Target, a putative 3-methyladenine DNA glycosylase from Bryobacterales: MILPRAFYARPTVEVARGLLGKRLTMNGRGGRILEVEAYLPCGDEAAHAWRGRTPRTEVLFGPPGHAYVFLNYGMHYCLNVVAEPEGIPGCVLIRAVEGAGDGPGKLTRALGITLEHYGADLTKGPLKIHAAPEVSAMEVTPRIGIRRSALLPLRFRVAL

Starting design, a 63-residue minibinder: DKYKFFEKYLNYALSKKRSRKELEMLKKYLELRMKSAKKKGDKEGYRVYRKYYRKTVRRLKKQ

Predicted complex (target, then binder):
């Protein structure tokens, strides 16, 4: 079962926690989401939306359940899931997918996710997230590789 | 437990100097959260969001 729009229209942290263990697929290939990071719509200086609405960040201010994809350092694509009701720019970075890679660039390369998928509707089309049982345990830590708002515990990983 | 988590973020957001635009966005966000909590009958959530909403409004009045 594909995750509905309403799943994504929730508070960013709830979407992030809820995405753990869900199955991300591109054209039927993919696996369980093992690690995510939340980027909050306000008060979070590490979030792209912190600097406001720009052509790059436009999708973050649109309907939830859409992909926000960007090219990081000219080297690899990062996939984010838009969260919160329209107009509220929260999003969730996918950092690891079982069987596709441990790292945001590795998983997008393995699954063929590129800027072509910027704005893709995750409730339909080839890039999808499927329902799955909630994970039994998770670890919560600060986010990786950011300078500002660095102490916020917004990184969520499946615990074993 | 999730409201303890949200309180950490809201305290952080209000602990720093914020522009009027940033405070207006936080106010709008908290209004949305309060409305949602009220519709769901979530009394604890409503109380938490209202607490930080009032703090945000107070900050805006000082700007």
């Amino acid at each position: 079962m594909i995750l509905p729009r309403a799943f994504y229209a929730r508070p960013t942290v709830e979407v992030a926690r809820g995405l753990l263990g869900k199955r991300l697929t591109m054209n039927g290939r993919g696996g369980r989401i093992l690690e995510v990071e939340a980027y909050l719509p306000c008060g979070d200086e590490a979030a792209h939306a912190w600097r406001g609405r720009t052509p790059r960040t436009e999708v973050l201010f649109g309907p939830p359940g859409h992909a926000y994809v960007f090219l990081n350092y000219g080297m690899h694509y990062c996939l984010n899931v838009v969260a919160e009701p329209e107009g509220i720019p929260g999003c969730v970075l996918i950092r690891a997918v079982e069987g596709a890679g441990d790292g945001p660039g590795k998983l997008t390369r393995a699954l063929g996710i590129t800027l072509e998928h910027y704005g893709a509707d995750l409730t339909k089309g080839p890039l999808k997230i499927h329902a799955a049982p909630e994970v039994s345990a998770m670890e919560v830590t600060p986010r990786i590789g950011i300078r500002r708002s660095a102490l916020l515990p917004l990184r969520f990983r499946v615990a074993l | 437990d999730k409201y303890k988590f949200f309180e950490k973020y809201l305290n952080y957001a209000l602990s720093k100097k914020r522009s009027r635009k940033e405070l207006e966005m936080l106010k709008k966000y908290l209004e949305l959260r309060m409305k949602s909590a009220k519709k769901k009958g979530d009394k604890e959530g409503y109380r938490v969001y209202r607490k930080y909403y009032r703090k945000t409004v107070r900050r805006l009045k000082k700007q």

The target site comprises helical residues Ala6, Val13, Glu14, Arg17 and Trp50, strand residues Met138, Val140 and Phe156, and loop residues Ala9 to Pro11, Leu40 to Asp44, Glu84, Pro85, Ile88 and Leu152. All structures and outcomes here are model predictions, untested by experiment. Each trial makes replacements in the best binder so far, called the template. The starting design has no reliable placement on the target.

Trial 1 combines A13D in helix 1 with R18S in the following loop, and the variant underperforms in silico. Neither version docks convincingly, so contacts cannot explain the difference. The starting design remains the template.

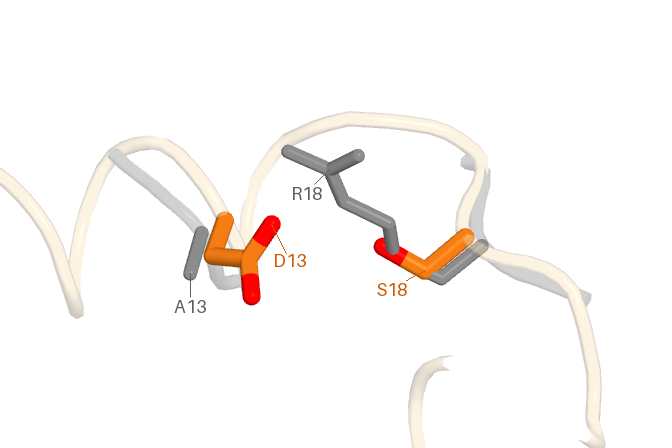
R18S and A13D, with the old binder laid onto the new pose and no target residue near enough to draw; close-ups show old side chains in gray, new ones in orange and target residues in blue. The close-ups each come from a single predicted structure, whose polar contacts are dashed; the text goes by what most predictions agree on, which may be fewer bonds.

Trial 2 introduces M25K in helix 2. Predicted affinity increases, and the variant becomes the template. The binder now adopts a defined pose, yet Lys25 makes no persistent target contact. A charged side chain may suit an exposed position better than methionine, but the contacts offer no direct explanation.

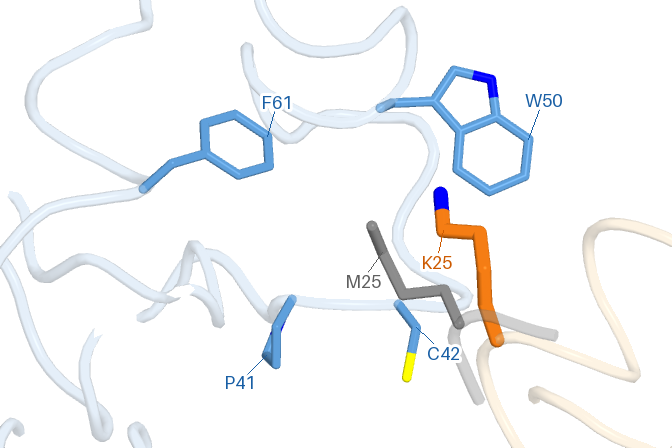
M25K with target Pro41, Cys42, Trp50 and Phe61.

Trial 3 pairs L10M in helix 1 with L32V in helix 2, giving a better predicted binder. Position 10 has no lasting target contact before or after, while the shorter Val32 retains leucine's packing against target Pro85 and Ile88. Binder Arg33 gains a hydrogen bond to the target's Ala9 backbone and packing on Pro85, and binder Lys2 loses its salt bridge to Glu14. The smaller valine may let helix 2 settle closer, although neither replacement is tested alone. Both are carried forward.

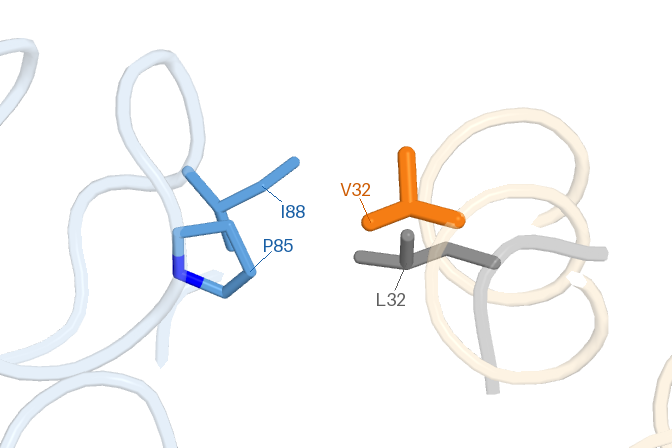
L32V with target Pro85 and Ile88.

In trial 4, Y12E in helix 1 and K28R in helix 2 are predicted to weaken binding greatly. In the template, Tyr12 packs against target Leu152 and hydrogen-bonds to Ser149, whereas Lys28 has no stable contact. The variant has no dependable pose and is discarded. Position 12 is the likelier cause, but this pair cannot establish that.

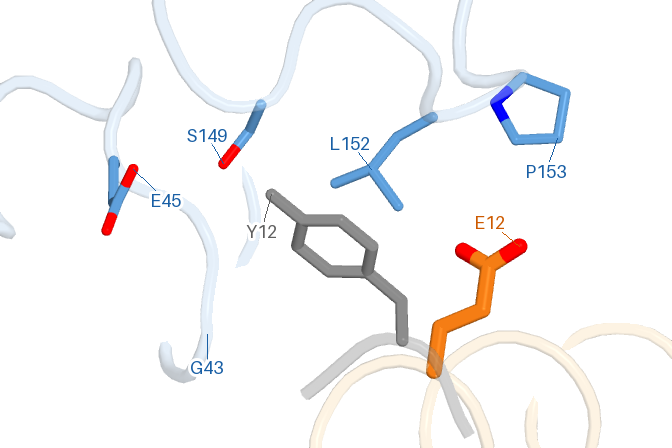
Y12E with target Gly43, Glu45, Ser149, Leu152 and Pro153.

Trial 5 makes Y12E alone, and predicted binding is far weaker. This replacement is therefore enough to abolish the defined pose. Glutamate probably cannot cover Leu152 as the aromatic ring does, and its charge may be unwelcome near target Glu45. Tyr12 stays.

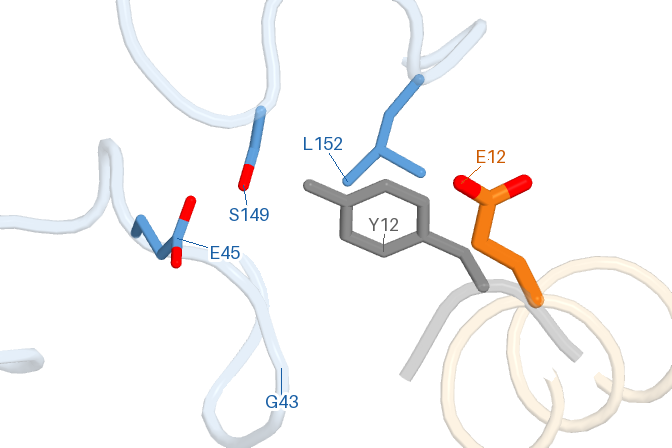
Y12E with target Gly43, Glu45, Ser149 and Leu152.

Trial 6 combines R18H with the reversion K25M, producing a much poorer predicted binder. The template's Arg18 forms a salt bridge with target Glu45, rests against Gly43 and hydrogen-bonds to its backbone; Lys25 only grazes Cas42's edge of the site. Histidine is shorter than arginine and mostly uncharged, and Met25 has already accompanied uncertain docking. Either could explain the loss of a reliable pose, and neither is kept.

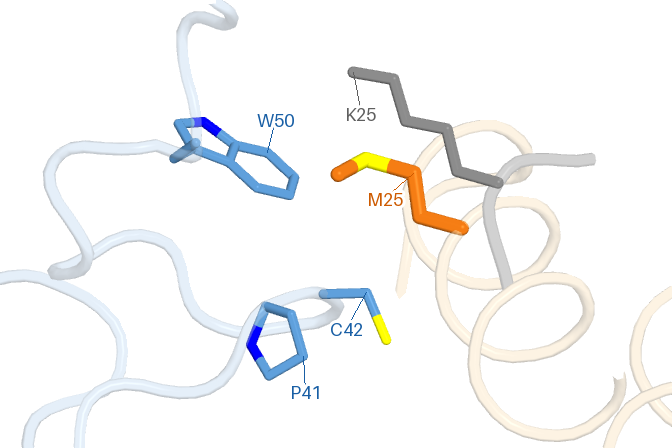
K25M with target Pro41, Cys42 and Trp50.

Trial 7 makes Y29M in helix 2, and predicted affinity decreases sharply. Tyr29 packs against target Pro41, Cys42, Glu84 and Ile88 and hydrogen-bonds to Glu84, bridging two loops. The methionine variant has no settled placement, suggesting that a flexible nonpolar chain cannot stand in for the broad ring and its hydroxyl. Tyr29 is retained.

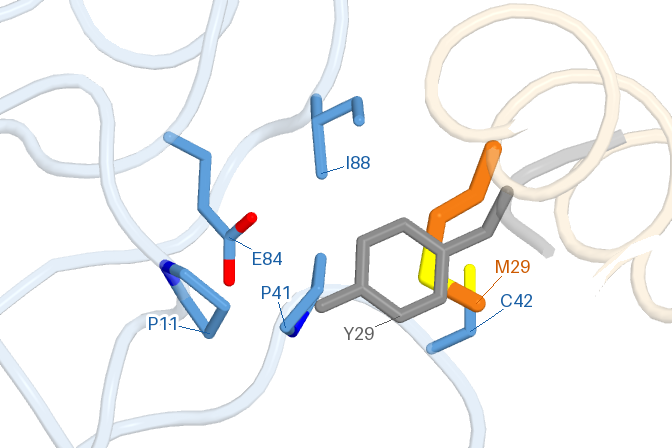
Y29M with target Pro11, Pro41, Cys42, Glu84 and Ile88.

In trial 8, R33E in helix 2 underperforms severely in silico. Arg33 lies against target Pro11 and Pro85, hydrogen-bonds to the Ala9 backbone and forms a salt bridge with Glu84. Glutamate would bring a like charge toward Glu84 and offer the prolines less nonpolar surface, which plausibly explains why the pose is lost. The template is unchanged.

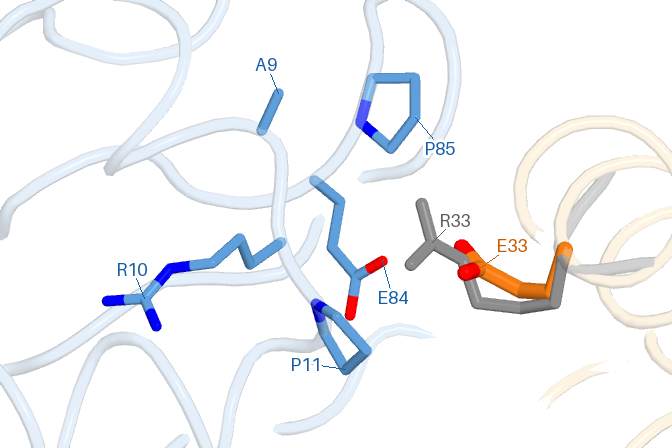
R33E, with the variant laid onto the template's pose, beside target Ala9, Arg10, Pro11, Glu84 and Pro85.

Trial 9 joins F5E in helix 1 with E22I in helix 2, and predicted binding is much weaker. The template's Phe5 packs against target Val13, Arg17 and Val140, and its Glu22 against Trp50. The variant fails to dock reliably and is dropped. Placing a carboxylate on the largely nonpolar patch under Phe5 seems costly, though E22I may contribute.

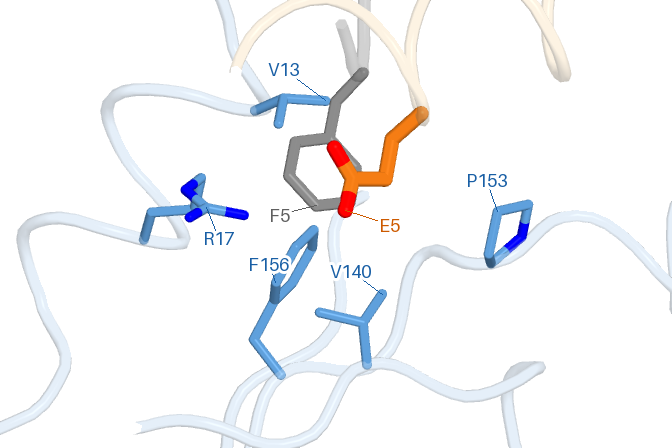
F5E with target Val13, Arg17, Val140, Pro153 and Phe156.

Trial 10 applies Y9Q in helix 1 together with R33Q, and the result is a far poorer predicted binder. Glutamine removes the ring that Tyr9 sets against target Leu40 and the charge that Arg33 offers Glu84. No credible pose remains, and the two effects cannot be separated. Both replacements are rejected.

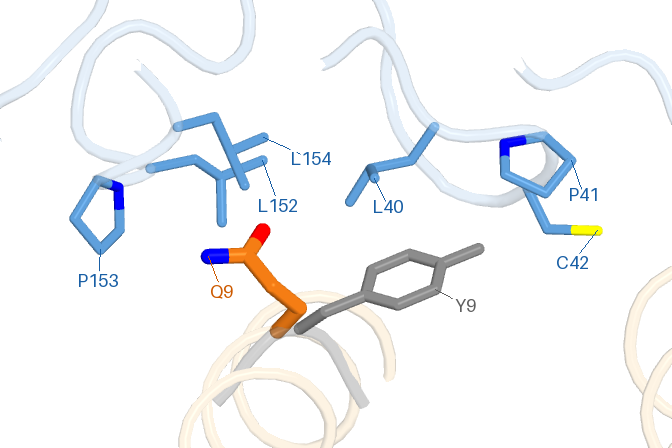
Y9Q, with the variant laid onto the template's pose, beside target Leu40, Pro41, Cys42, Leu152, Pro153 and Leu154.

Trial 11 makes F5V, leaving predicted affinity essentially unchanged. Valine keeps the contact with target Val13 but not those with Arg17 and Val140. Binder Lys2 regains its salt bridge to Glu14, and Tyr12 adds contacts with Glu45 and the Ser149 backbone. Meanwhile, binder Val32 and Arg33 leave Pro85, and Arg33 loses its bond to Ala9. These shifts may offset one another; a smaller nonpolar residue appears tolerable here, but the template keeps Phe5.

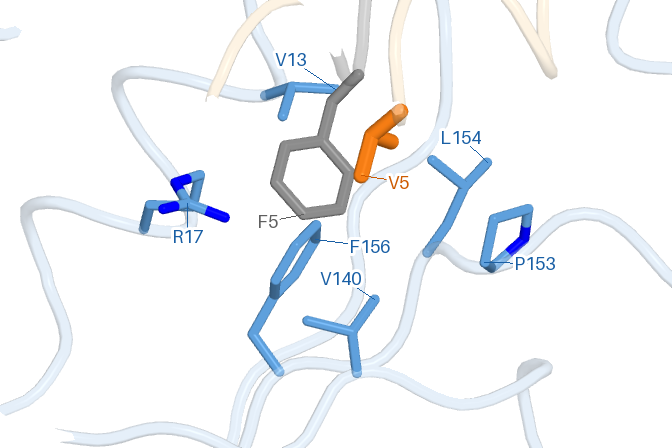
F5V with target Val13, Arg17, Val140, Pro153, Leu154 and Phe156.

In trial 12, R33L is predicted to strengthen binding. Leucine gives up arginine's polar contacts but still packs against target Pro11 and Pro85, and the pose shifts. Binder Phe6 and Tyr49, the latter in helix 3, now reach Pro11, and binder Lys40 takes over the hydrogen bond to the Ala9 backbone. Binder Arg18 loses its bonds to Gly43 and Glu45, and Glu22 leaves Trp50. Nonpolar packing around the prolines apparently outweighs these losses, so the salt bridge to Glu84 is dispensable. This variant becomes the template.

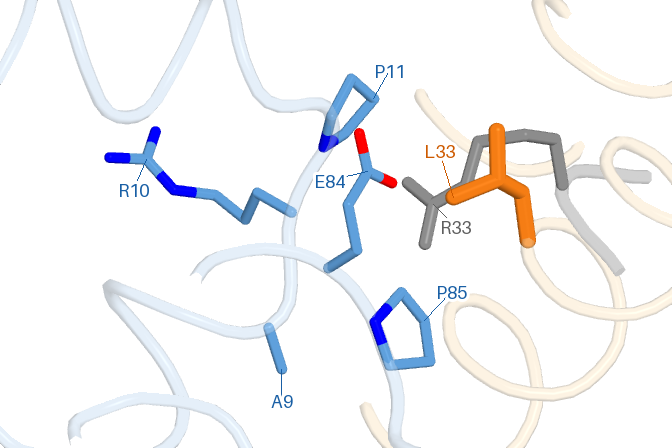
R33L with target Ala9, Arg10, Pro11, Glu84 and Pro85.

Trial 13 makes L33F, and predicted affinity decreases steeply. Leucine's packing against target Pro11 and Pro85 gives way to an uncertain pose. Nonpolar character alone is thus insufficient: the rigid ring is probably too wide for a space that accepts leucine or a flexible arginine. Leu33 stays.

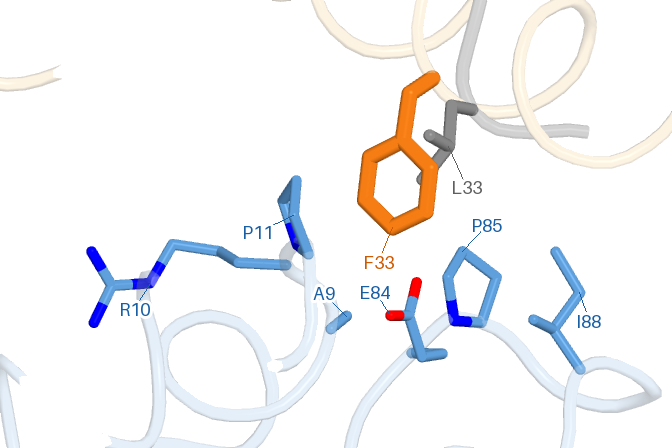
L33F with target Ala9, Arg10, Pro11, Glu84, Pro85 and Ile88.

Trial 14 combines V32L with L33K, a pair predicted to weaken binding drastically. Both template residues contact target Pro85, with Val32 also meeting Ile88 and Leu33 meeting Pro11. The variant has no trustworthy pose and is set aside. Earlier designs docked with Leu32, and with a positive charge at position 33, so the cause is unclear; the shifted pose may accommodate these less well.

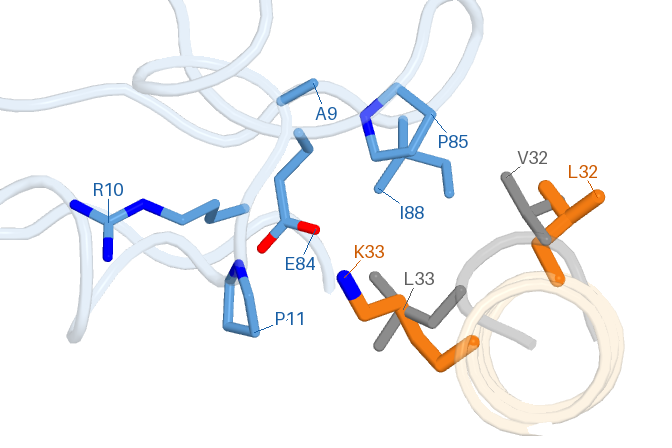
L33K and V32L with target Ala9, Arg10, Pro11, Glu84, Pro85 and Ile88.

Trial 15 pairs L26F in helix 2 with Y52F in helix 3, and the variant outperforms the template in silico by a wide margin. Leu26 only brushes target Cys42, whereas Phe26 packs against Cys42 and Gly43. Residue 52 has no persistent target contact in either form. Binder Phe5 also gains a backbone hydrogen bond to Glu14, and Tyr9 reaches Leu152. A flat ring suits the backbone that glycine leaves exposed, making L26F the likelier contributor, although an indirect effect of Y52F is possible. Both enter the template.

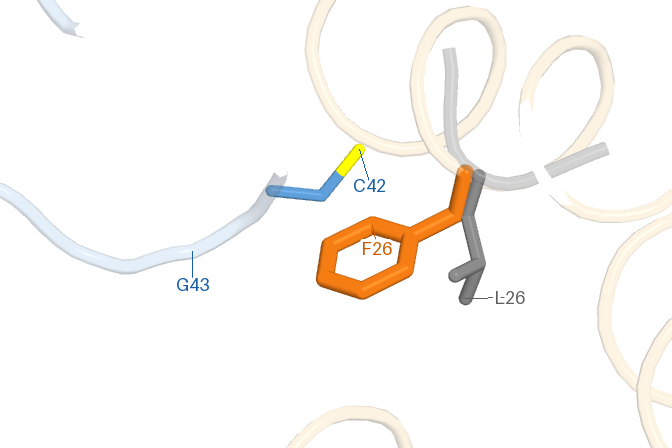
L26F with target Cys42 and Gly43.

Trial 16 makes F6V and Y12L in helix 1, and predicted binding is far weaker. The template's Phe6 packs against target Pro11 and hydrogen-bonds through its backbone to Glu14, while Tyr12 covers Leu152. The variant loses its defined pose and is not kept. Smaller aliphatic side chains may leave these surfaces poorly covered, but the share of each replacement is unknown.

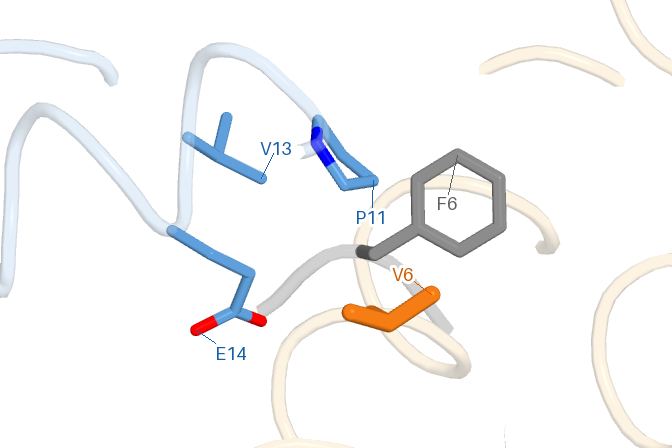
F6V, with the variant laid onto the template's pose, beside target Pro11, Val13 and Glu14.

The best design is that of trial 15, carrying L10M, M25K, L26F, L32V, R33L and Y52F. It is a far better predicted binder than the starting design and has a confidently modelled interface.

Final design: DKYKFFEKYMNYALSKKRSRKELEKFKKYLEVLMKSAKKKGDKEGYRVYRKFYRKTVRRLKKQ

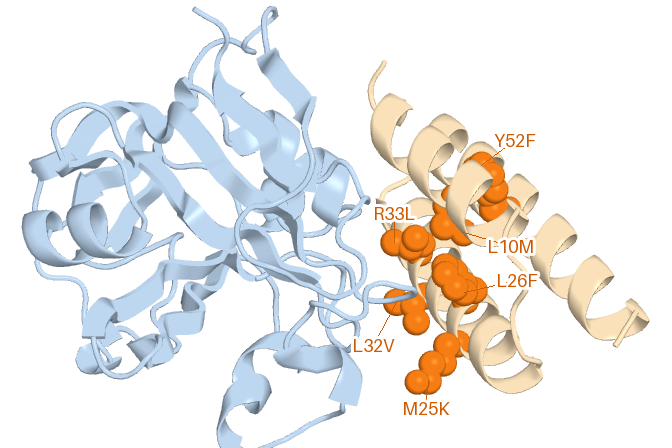
The final complex, with the target in pale blue, the binder in pale orange and side chains that differ from the start as orange spheres.

For this target, the predictions favor a largely aromatic and aliphatic face across two helices. In helix 1, binder Phe5 covers target Val13, Arg17, Val140 and Phe156, though valine was tolerated in an earlier template. Binder Phe6 meets Pro11, Tyr9 meets Leu40 and Leu152, and Tyr12 also covers Leu152. Hydrogen bonds link the backbone of binder residues 4 to 6 with target Glu14, and binder Tyr9 with the backbone of Cys42 and Gly43.

In helix 2, the predictions favor phenylalanine at position 26 against target Cys42 and Gly43, and tyrosine at 29 to span Pro41 to Ile88 and bond with Glu84. Compact aliphatic residues, Val32 and Leu33, suit the surface of Pro11, Pro85 and Ile88, supported by binder Ser36, Lys40 and Tyr49. Lysine is preferred to methionine at the peripheral position 25. The clearest choices to avoid are glutamate at 12 or 33, methionine at 29 and phenylalanine at 33. Polar residues at 5 or 9 and smaller ones at 6 or 12 also look unfavorable, though that evidence comes only from paired replacements.